Biochemist: How does the starting nanobody sit on its target, a dienelactone hydrolase domain-containing protein from Streptomyces?

Target: MSNLVSVSGRWMRLSEGPDVYVATPSERAPVATVVVGMELFGVTPWVQKVCERLAAAGYAAVAPDFYWRQARRADLGYDDHGRKEGFRLLGHLTREGVVADTEAALSAGVALGAGPARAFIGFSLGGHLGILAATRLRLDTVISCYGGWTLDGGIPLAEPEPPLTPMGAAAIAQHNTMLLGIVGGQDFLISADEWQRLGQRLQQAGVRHELIDYPQAEHGFLCEDRPQSHDVKASDAAWQQMLKALAQLPHGG

Starting nanobody: EVQLVESGGGLVQPGGSLRLSCAASGFEIQLYLMYWVRQAPGKGLEWVSEIVPMSDRTKYADSVEGRFTISRDNAKNTLYLQMNSLRPEDTAVYYCAKDDLLFTRKGLDYISRGQGTLVTVSS

Backbone model:
């Protein structure tokens, strides 16, 4: 990626919906919409950089402010206060709201000139949101980076039952979604057992998928703004795989 | 202010049982990686067990697996360690600890812990 091609994003207010952080290529129509699923901490500067990186790669990147019904444009610190507030805001999310906000983000990408292909890339909380969205919406590609609680309870969005039931997985397969799952091998939030059961559920449902484990990486290893979590080598490798998956999106007609 | 107050230690015979409690304040224990660690006389700090935030997943040191059980009560904001089949080697000051790092495990130098409670296993 060249520093000579700089892409800046901006916030957009959607009518009766979330604010979205958007970034688009400067010199061509975006090939597809990529919804970017935020972490617990909101659409932080790091999430905004992810959007800009995707735009530099030719996509309309759209990160919805999923917390908007409670607090617009939350940008929480990576500390005890931010963790507490993030979990409070997470507690107000609903499955219906996540789906609606994802639809709004997809529509915004089309309005910004993107072709019809639809992708979702999510990180931590956003990884869960992407899989949830894929059970309800037709998405061509879903990339879940260290997303969890899709098979087990433990967060409000996974109650009364997690989103990746046999029926949820069947819906993903029926949509012909390609699912790329990425996890760190040292991640204590996403257990090896949950990861294995995710693969089994996807295989049994006939979902096109690839699951990649980076053995030394921890939870949040892609986030450059958290040096204790960030793993440069694993992050670079993961980005290569994510961009490869996006390059396989159907080109619109 | 973050505070961790351990209790439930004491003198017990080999093969006996104790339940340790850790009352936490200033934070919600369900949102953190929580530990029990111990320090035997003349030794360094040893990790004993942990419980994952927002889940019931647990891990144990090999020396205590099958004998000790970590748990938490989110409503009381209290962490527990049930210790069964105690051995003289389990004699230590036991500390309840909170991980200070954001969702990552980077060693015992990055924890907050209480004052501890002494467990003595002796005939």
């Amino acid at each position: 990626m060249s520093n000579l091609v700089s892409v800046s994003g901006r916030w957009m207010r959607l009518s009766e919906g979330p604010d979205v952080y958007v970034a688009t290529p400067s010199e061509r129509a975006p090939v597809a919409t990529v919804v970017v699923g935020m972490e617990l901490f909101g659409v932080t500067p790091w999430v905004q950089k992810v959007c800009e990186r995707l735009a530099a790669a030719g996509y309309a990147a759209v990160a919805p402010d999923f917390y908007w019904r409670q607090a617009r444009r939350a940008d929480l610190g990576y500390d005890d206060h931010g963790r507490k507030e993030g979990f409070r805001l997470l507690g107000h999310l609903t499955r219906e709201g996540v789906v609606a906000d994802t639809e709004a983000a997809l529509s915004a990408g089309v309005a910004l000139g993107a072709g019809p292909a639809r992708a979702f890339i999510g990180f931590s909380l956003g990884g869960h949101l992407g899989i949830l969205a894929a059970t309800r919406l037709r998405l061509d590609t879903v990339i879940s980076c260290y997303g969890g609680w899709t098979l087990d309870g433990g967060i409000p969005l996974a109650e009364p039952e997690p989103p990746l039931t046999p029926m949820g997985a069947a819906a993903i397969a029926q949509h012909n979604t390609m699912l790329l799952g990425i996890v760190g091998g040292q991640d204590f939030l996403i257990s090896a057992d949950e990861w294995q059961r995710l693969g089994q559920r996807l295989q049994q449902a006939g979902v096109r998928h690839e699951l990649i484990d980076y053995p030394q990486a921890e939870h949040g290893f892609l986030c450059e703004d958290r040096p204790q979590s960030h793993d440069v080598k694993a992050s670079d490798a993961a980005w290569q795989q994510m961009l490869k998956a996006l390059a396989q999106l159907p080109h619109g007609g | 202010e973050v505070q961790l107050v351990e209790s439930g230690g004491g003198l017990v015979q080999p093969g006996g049982s104790l339940r340790l409690s850790c009352a936490a304040s200033g934070f919600e224990i369900q949102l953190y990686l929580m530990y029990w660690v111990r320090q035997a006389p003349g030794k360094g700090l040893e990790w004993v067990s942990e419980i994952v935030p927002m889940s019931d997943r647990t891990k144990y040191a090999d020396s205590v697996e099958g004998r000790f059980t970590i748990s938490r009560d989110n409503a009381k904001n209290t962490l527990y360690l049930q210790m069964n089949s105690l051995r003289p080697e389990d004699t230590a000051v036991y500390y309840c600890a909170k991980d200070d790092l954001l969702f990552t495990r980077k060693g015992l130098d990055y924890i907050s812990r209480g004052q501890g409670t002494l467990v003595t296993v002796s005939s």

Structural biologist: All structures and effects on binding here are computed, not measured. Numbering runs sequentially along each chain, without an antibody scheme.

The binder's CDR1 lies against target D80, R83 and F87, while CDR2 meets target F87, F188, L189 and E194. CDR3 reaches target L40, F41 and Y78 and extends to E218, H219 and Q228.

Biochemist: What does the first step, Y32H+M54N+R105K, do for the binder?

Structural biologist: Binder Y32 hydrogen-bonds to target D80 and rests against R83. M54 touches target F87, and R105 lies on target F188 with its backbone bonded to E218. Predicted affinity decreases sharply. No reliable pose emerges, and the loss cannot be apportioned among the mutations.

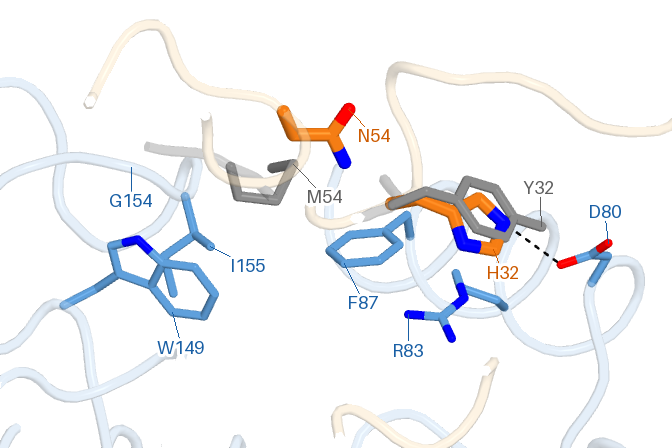
Y32H and M54N near target D80, R83 and F87, with old side chains gray, new ones orange and target residues blue. Only one of the repeated predictions is pictured each time, with dashes for its possible hydrogen bonds; some don't hold up in repeat predictions, and the text doesn't count them.

Biochemist: And K106Q, in CDR3?

Structural biologist: K106 forms a salt bridge with target E218 and a hydrogen bond to the backbone of target Q228. The variant is predicted to bind worse. Its placement is uncertain, but neutral glutamine cannot keep the salt bridge, a plausible cause.

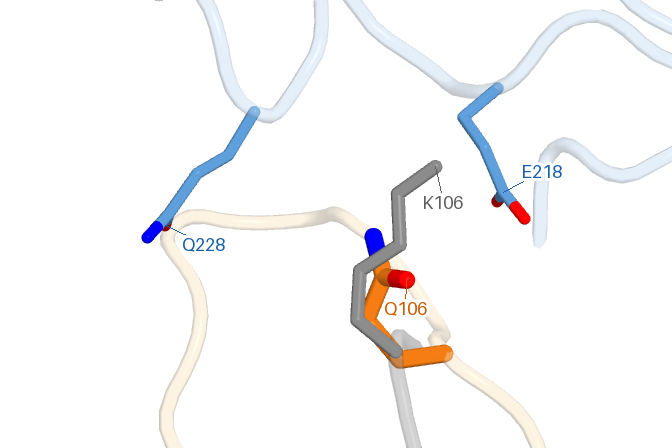
K106Q beside target E218 and Q228.

Biochemist: What about L31P+K106T?

Structural biologist: That replaces the same lysine plus L31, which touches target F87 and hydrogen-bonds through its backbone to target R83. Predicted affinity is much lower, with no dependable pose. Threonine also lacks the charge, and proline may distort CDR1.

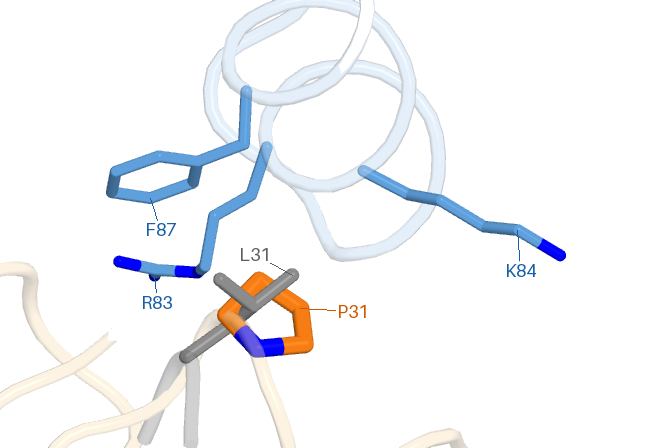
L31P with target R83, K84 and F87.

Biochemist: How does L101V+L102I+F103I fare?

Structural biologist: In CDR3, the L101 backbone bonds to target R83, L102 contacts target F41, Y78 and R226, and F103 nestles among target L40, R83, F87, L189 and H219. Predicted binding is greatly reduced. The new contacts are unclear, but beta-branched residues probably fit this largely hydrophobic site poorly.

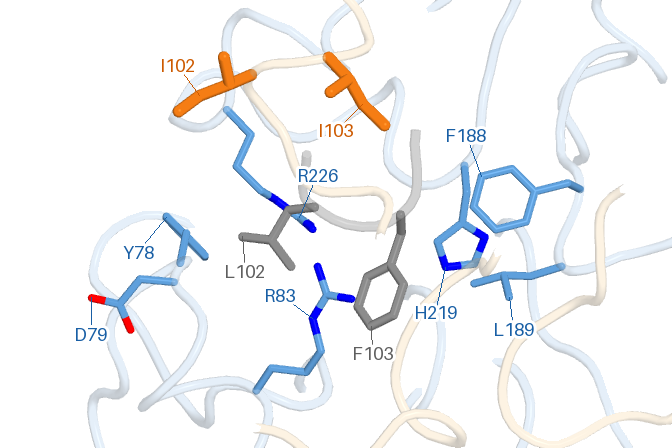
F103I and L102I laid onto the earlier pose, near target Y78, R83, L189 and H219.

Biochemist: What happens with Y32E alone?

Structural biologist: This replaces the tyrosine against target D80 and R83, and is expected to reduce affinity substantially. No pose is trustworthy, though losing the ring and putting a negative charge near an aspartate could both hurt.

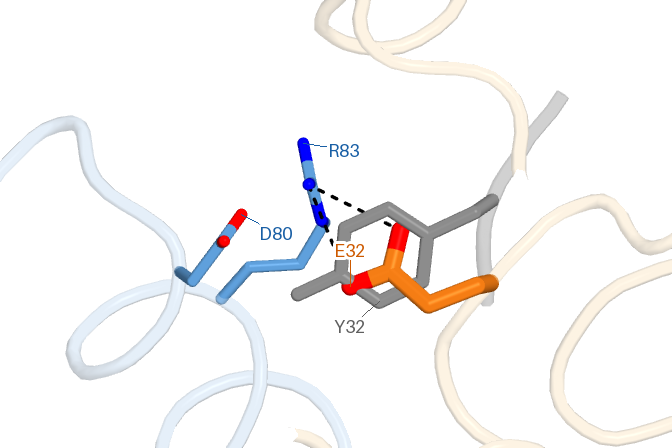
Y32E beside target D80 and R83.

Biochemist: And R105K by itself?

Structural biologist: The arginine lies on target F188, its backbone bonded to target E218. Predicted affinity is lower, and the geometry is unresolved. Since lysine keeps the charge, arginine's flat guanidinium may suit the aromatic ring better.

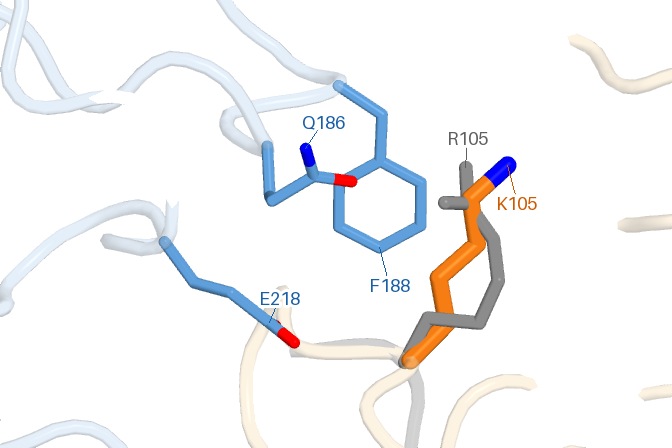
R105K with target Q186, F188 and E218.

Biochemist: What comes of M54F+T104S+D109Y?

Structural biologist: M54 touches target F87, T104 hydrogen-bonds to target E218, and D109 has no lasting contact. Predicted affinity decreases, so the start remains the best design so far. Without a reliable pose, the cause stays open.

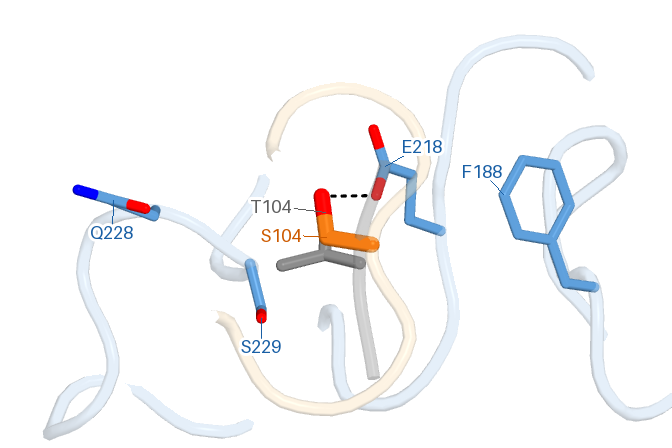
T104S among target F188, E218, Q228 and S229.

Biochemist: And P53L+T104V?

Structural biologist: P53, in CDR2, rests on target F188 and L189, while T104 has that bond to target E218. Predicted affinity increases greatly, making this the best design so far, and both mutations carry forward.

L53 keeps proline's contacts and adds target F87. V104 gives up the hydrogen bond and sits against target E218 and S229. Binder M54 gains target W149 and I155, although L101 loses its bond to target R83. Broader hydrophobic packing probably explains the gain, but neither mutation is isolated.

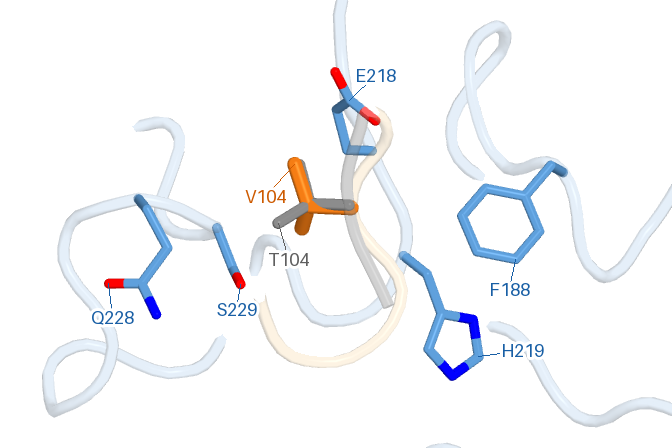
T104V with target F188, E218, H219, Q228 and S229.

Biochemist: What does adding L31I+L33W+V52I do?

Structural biologist: L31 contacts target R83 and F87, L33 lies on target F188, and V52 only grazes target F188 and L189. The variant is predicted to bind far worse. It docks differently: I31 meets target K84 and R88, W33 meets target F87, W149 and the G154 backbone, and I52 meets target G154 and I155. Tryptophan's bulk may force the shift, though its companions could contribute.

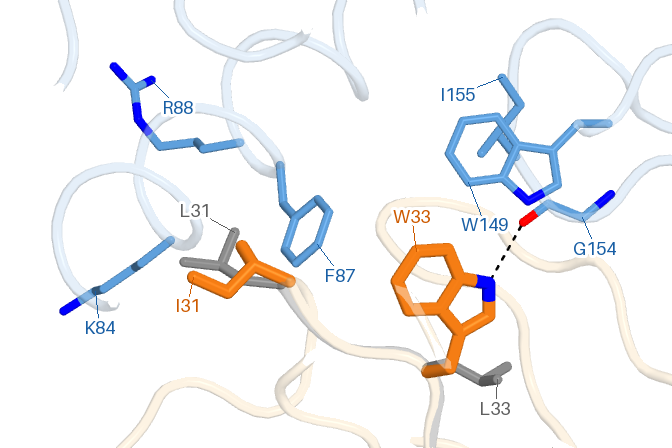
L31I and L33W near target K84, F87, R88, W149 and G154, with the old binder laid onto the new pose.

Biochemist: What about G107A?

Structural biologist: This CDR3 glycine has no persistent contact with the target. Predicted binding is essentially unchanged, and the mutation is not kept. Alanine makes no lasting contact either, so its methyl seems merely tolerated.

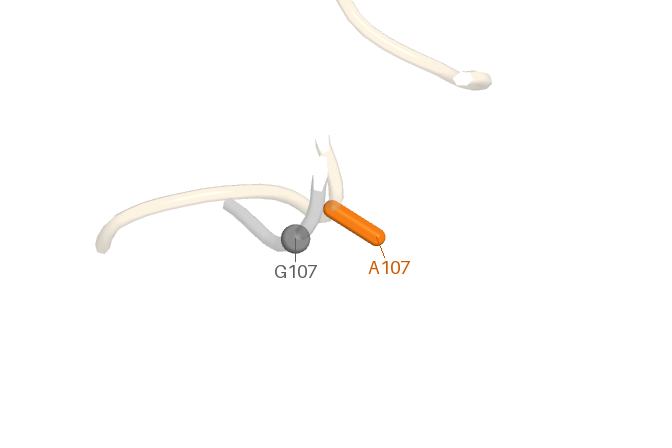
G107A, with no target residue close enough to draw.

Biochemist: How about Y32H+L53R?

Structural biologist: Y32 engages target D80 and R83, and L53 touches target F87, F188 and L189. Predicted affinity is far lower, and no arrangement is convincing. Arginine would bring charge into a hydrophobic patch, while histidine may replace tyrosine's packing poorly.

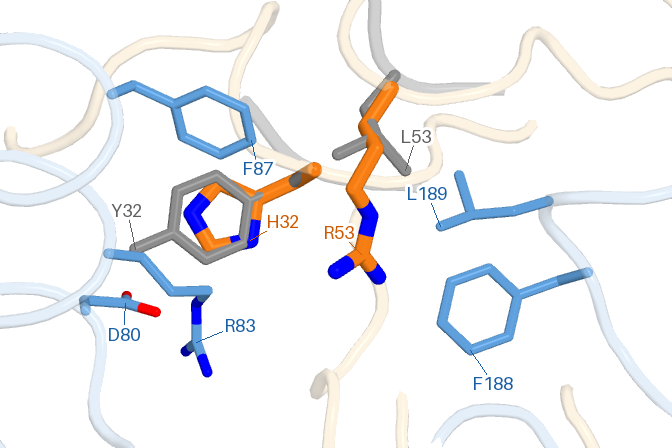
L53R and Y32H with target D80, R83, F87, F188 and L189.

Biochemist: And I29L, in CDR1?

Structural biologist: I29 makes no sustained contact with the target. The mutation is expected to enhance affinity and joins the best design so far. L29 has no steady contact either, but binder L101 regains its backbone bond to target R83, and L102 trades target R226 for R83. That suggests an indirect effect on how the loops sit.

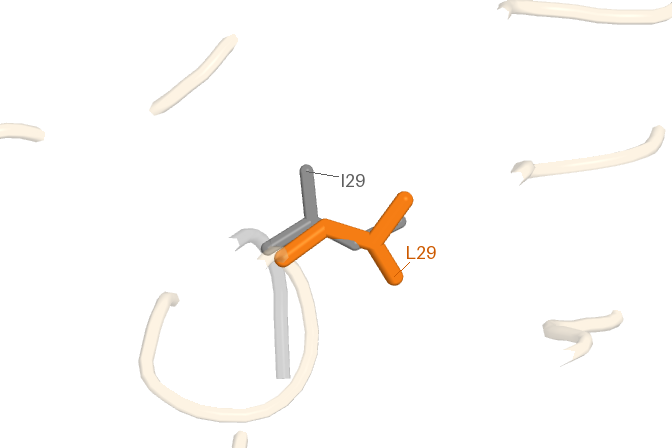
I29L, with no target residue near enough to show.

Biochemist: What follows from Q30R+Y32F+D56S?

Structural biologist: Of these, only Y32 steadily touches the target, at D80 and R83. Predicted affinity stays about the same, and none is kept. F32 loses the hydrogen bond but still lies against both residues, R30 and S56 remain unengaged, and binder L31 gains target K84. The ring may matter more than the hydroxyl, unless the other mutations compensate.

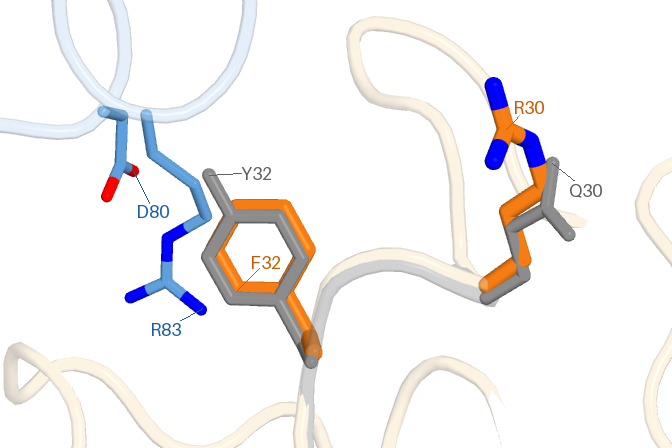
Y32F and Q30R with target D80 and R83.

Biochemist: And Y32V+L53F+F103Y?

Structural biologist: Y32 sits on target D80 and R83, L53 on target F87, F188 and L189, and F103 in a site including target L40, F41 and H219. Predicted binding is strongly reduced, with no credible pose. Possible causes are the missing ring at binder position 32, crowding at 53 and a buried hydroxyl at 103.

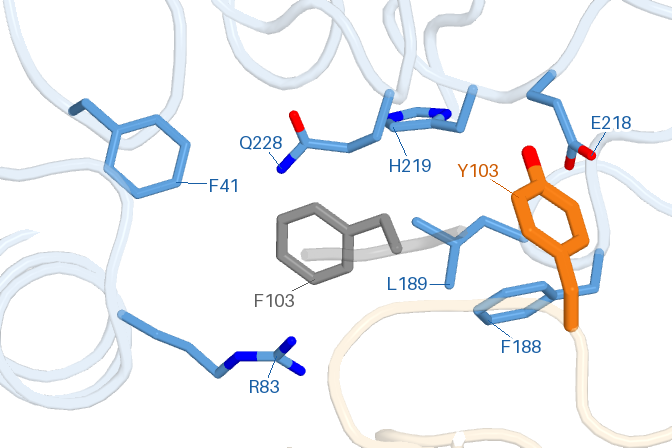
F103Y laid onto the earlier pose, near target F41, R83, L189 and H219.

Biochemist: What does the step D99N+L108P+D109Y give?

Structural biologist: None of these CDR3 residues has a lasting target contact. Predicted affinity is higher, and all are kept. The replacements make no steady contacts either, and binder L102 and F103 stop touching target R83, so contacts do not explain the gain. Proline might stiffen the loop, or shedding negative charge might help. D109Y also appeared in an unfavorable combination, so its own effect is unknown.

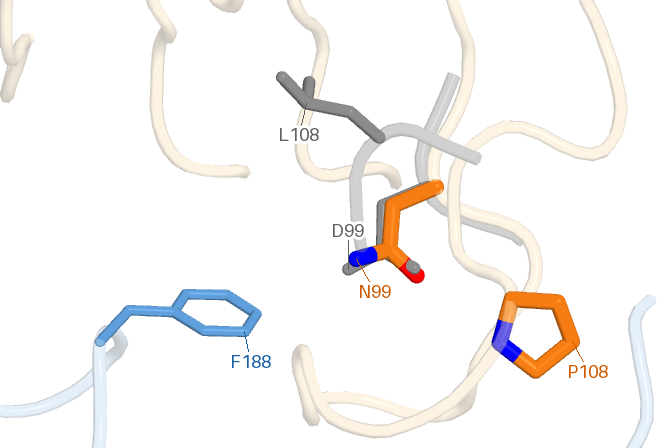
D99N and L108P with target F188.

Biochemist: Which design is best overall?

Structural biologist: The one carrying I29L+P53L+D99N+T104V+L108P+D109Y, which is predicted to bind far better than the start and has a confidently modelled interface.

Final nanobody: EVQLVESGGGLVQPGGSLRLSCAASGFELQLYLMYWVRQAPGKGLEWVSEIVLMSDRTKYADSVEGRFTISRDNAKNTLYLQMNSLRPEDTAVYYCAKNDLLFVRKGPYYISRGQGTLVTVSS

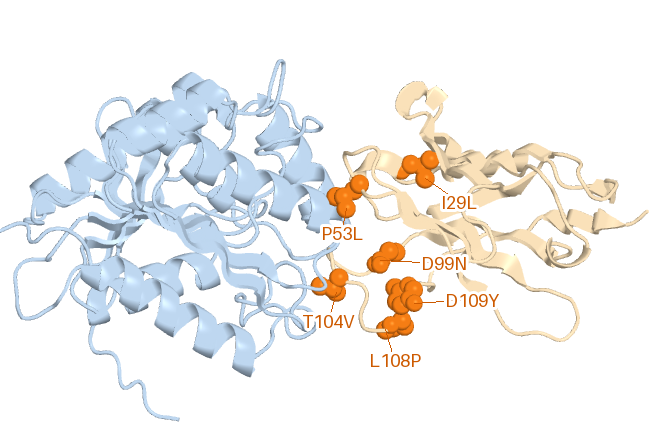
The final complex, with the target pale blue, the binder pale orange and side chains that differ from the start as orange spheres.

Biochemist: So what does this target want from a binder?

Structural biologist: The predictions favor a closely fitted hydrophobic center. Binder L33, V52, L53 and M54 cover the patch around target F87, W149, I155, F188 and L189, while binder L102 and F103 fit among target L40, F41, Y78 and H219. Valine serves at binder position 104 without a hydroxyl.

Around that center, they favor tyrosine or phenylalanine at 32 against target D80 and R83, arginine at 105 on target F188, and lysine at 106 paired with target E218. Binder R57 also pairs with target E194, though it is never varied. Away from direct contact, they favor L29 and the combination of N99, P108 and Y109.

They argue against glutamate at 32, lysine at 105 and removing the charge at 106. Less certainly, because these mutations come in groups, they disfavor tryptophan at 33, arginine or phenylalanine at 53, and replacing F103.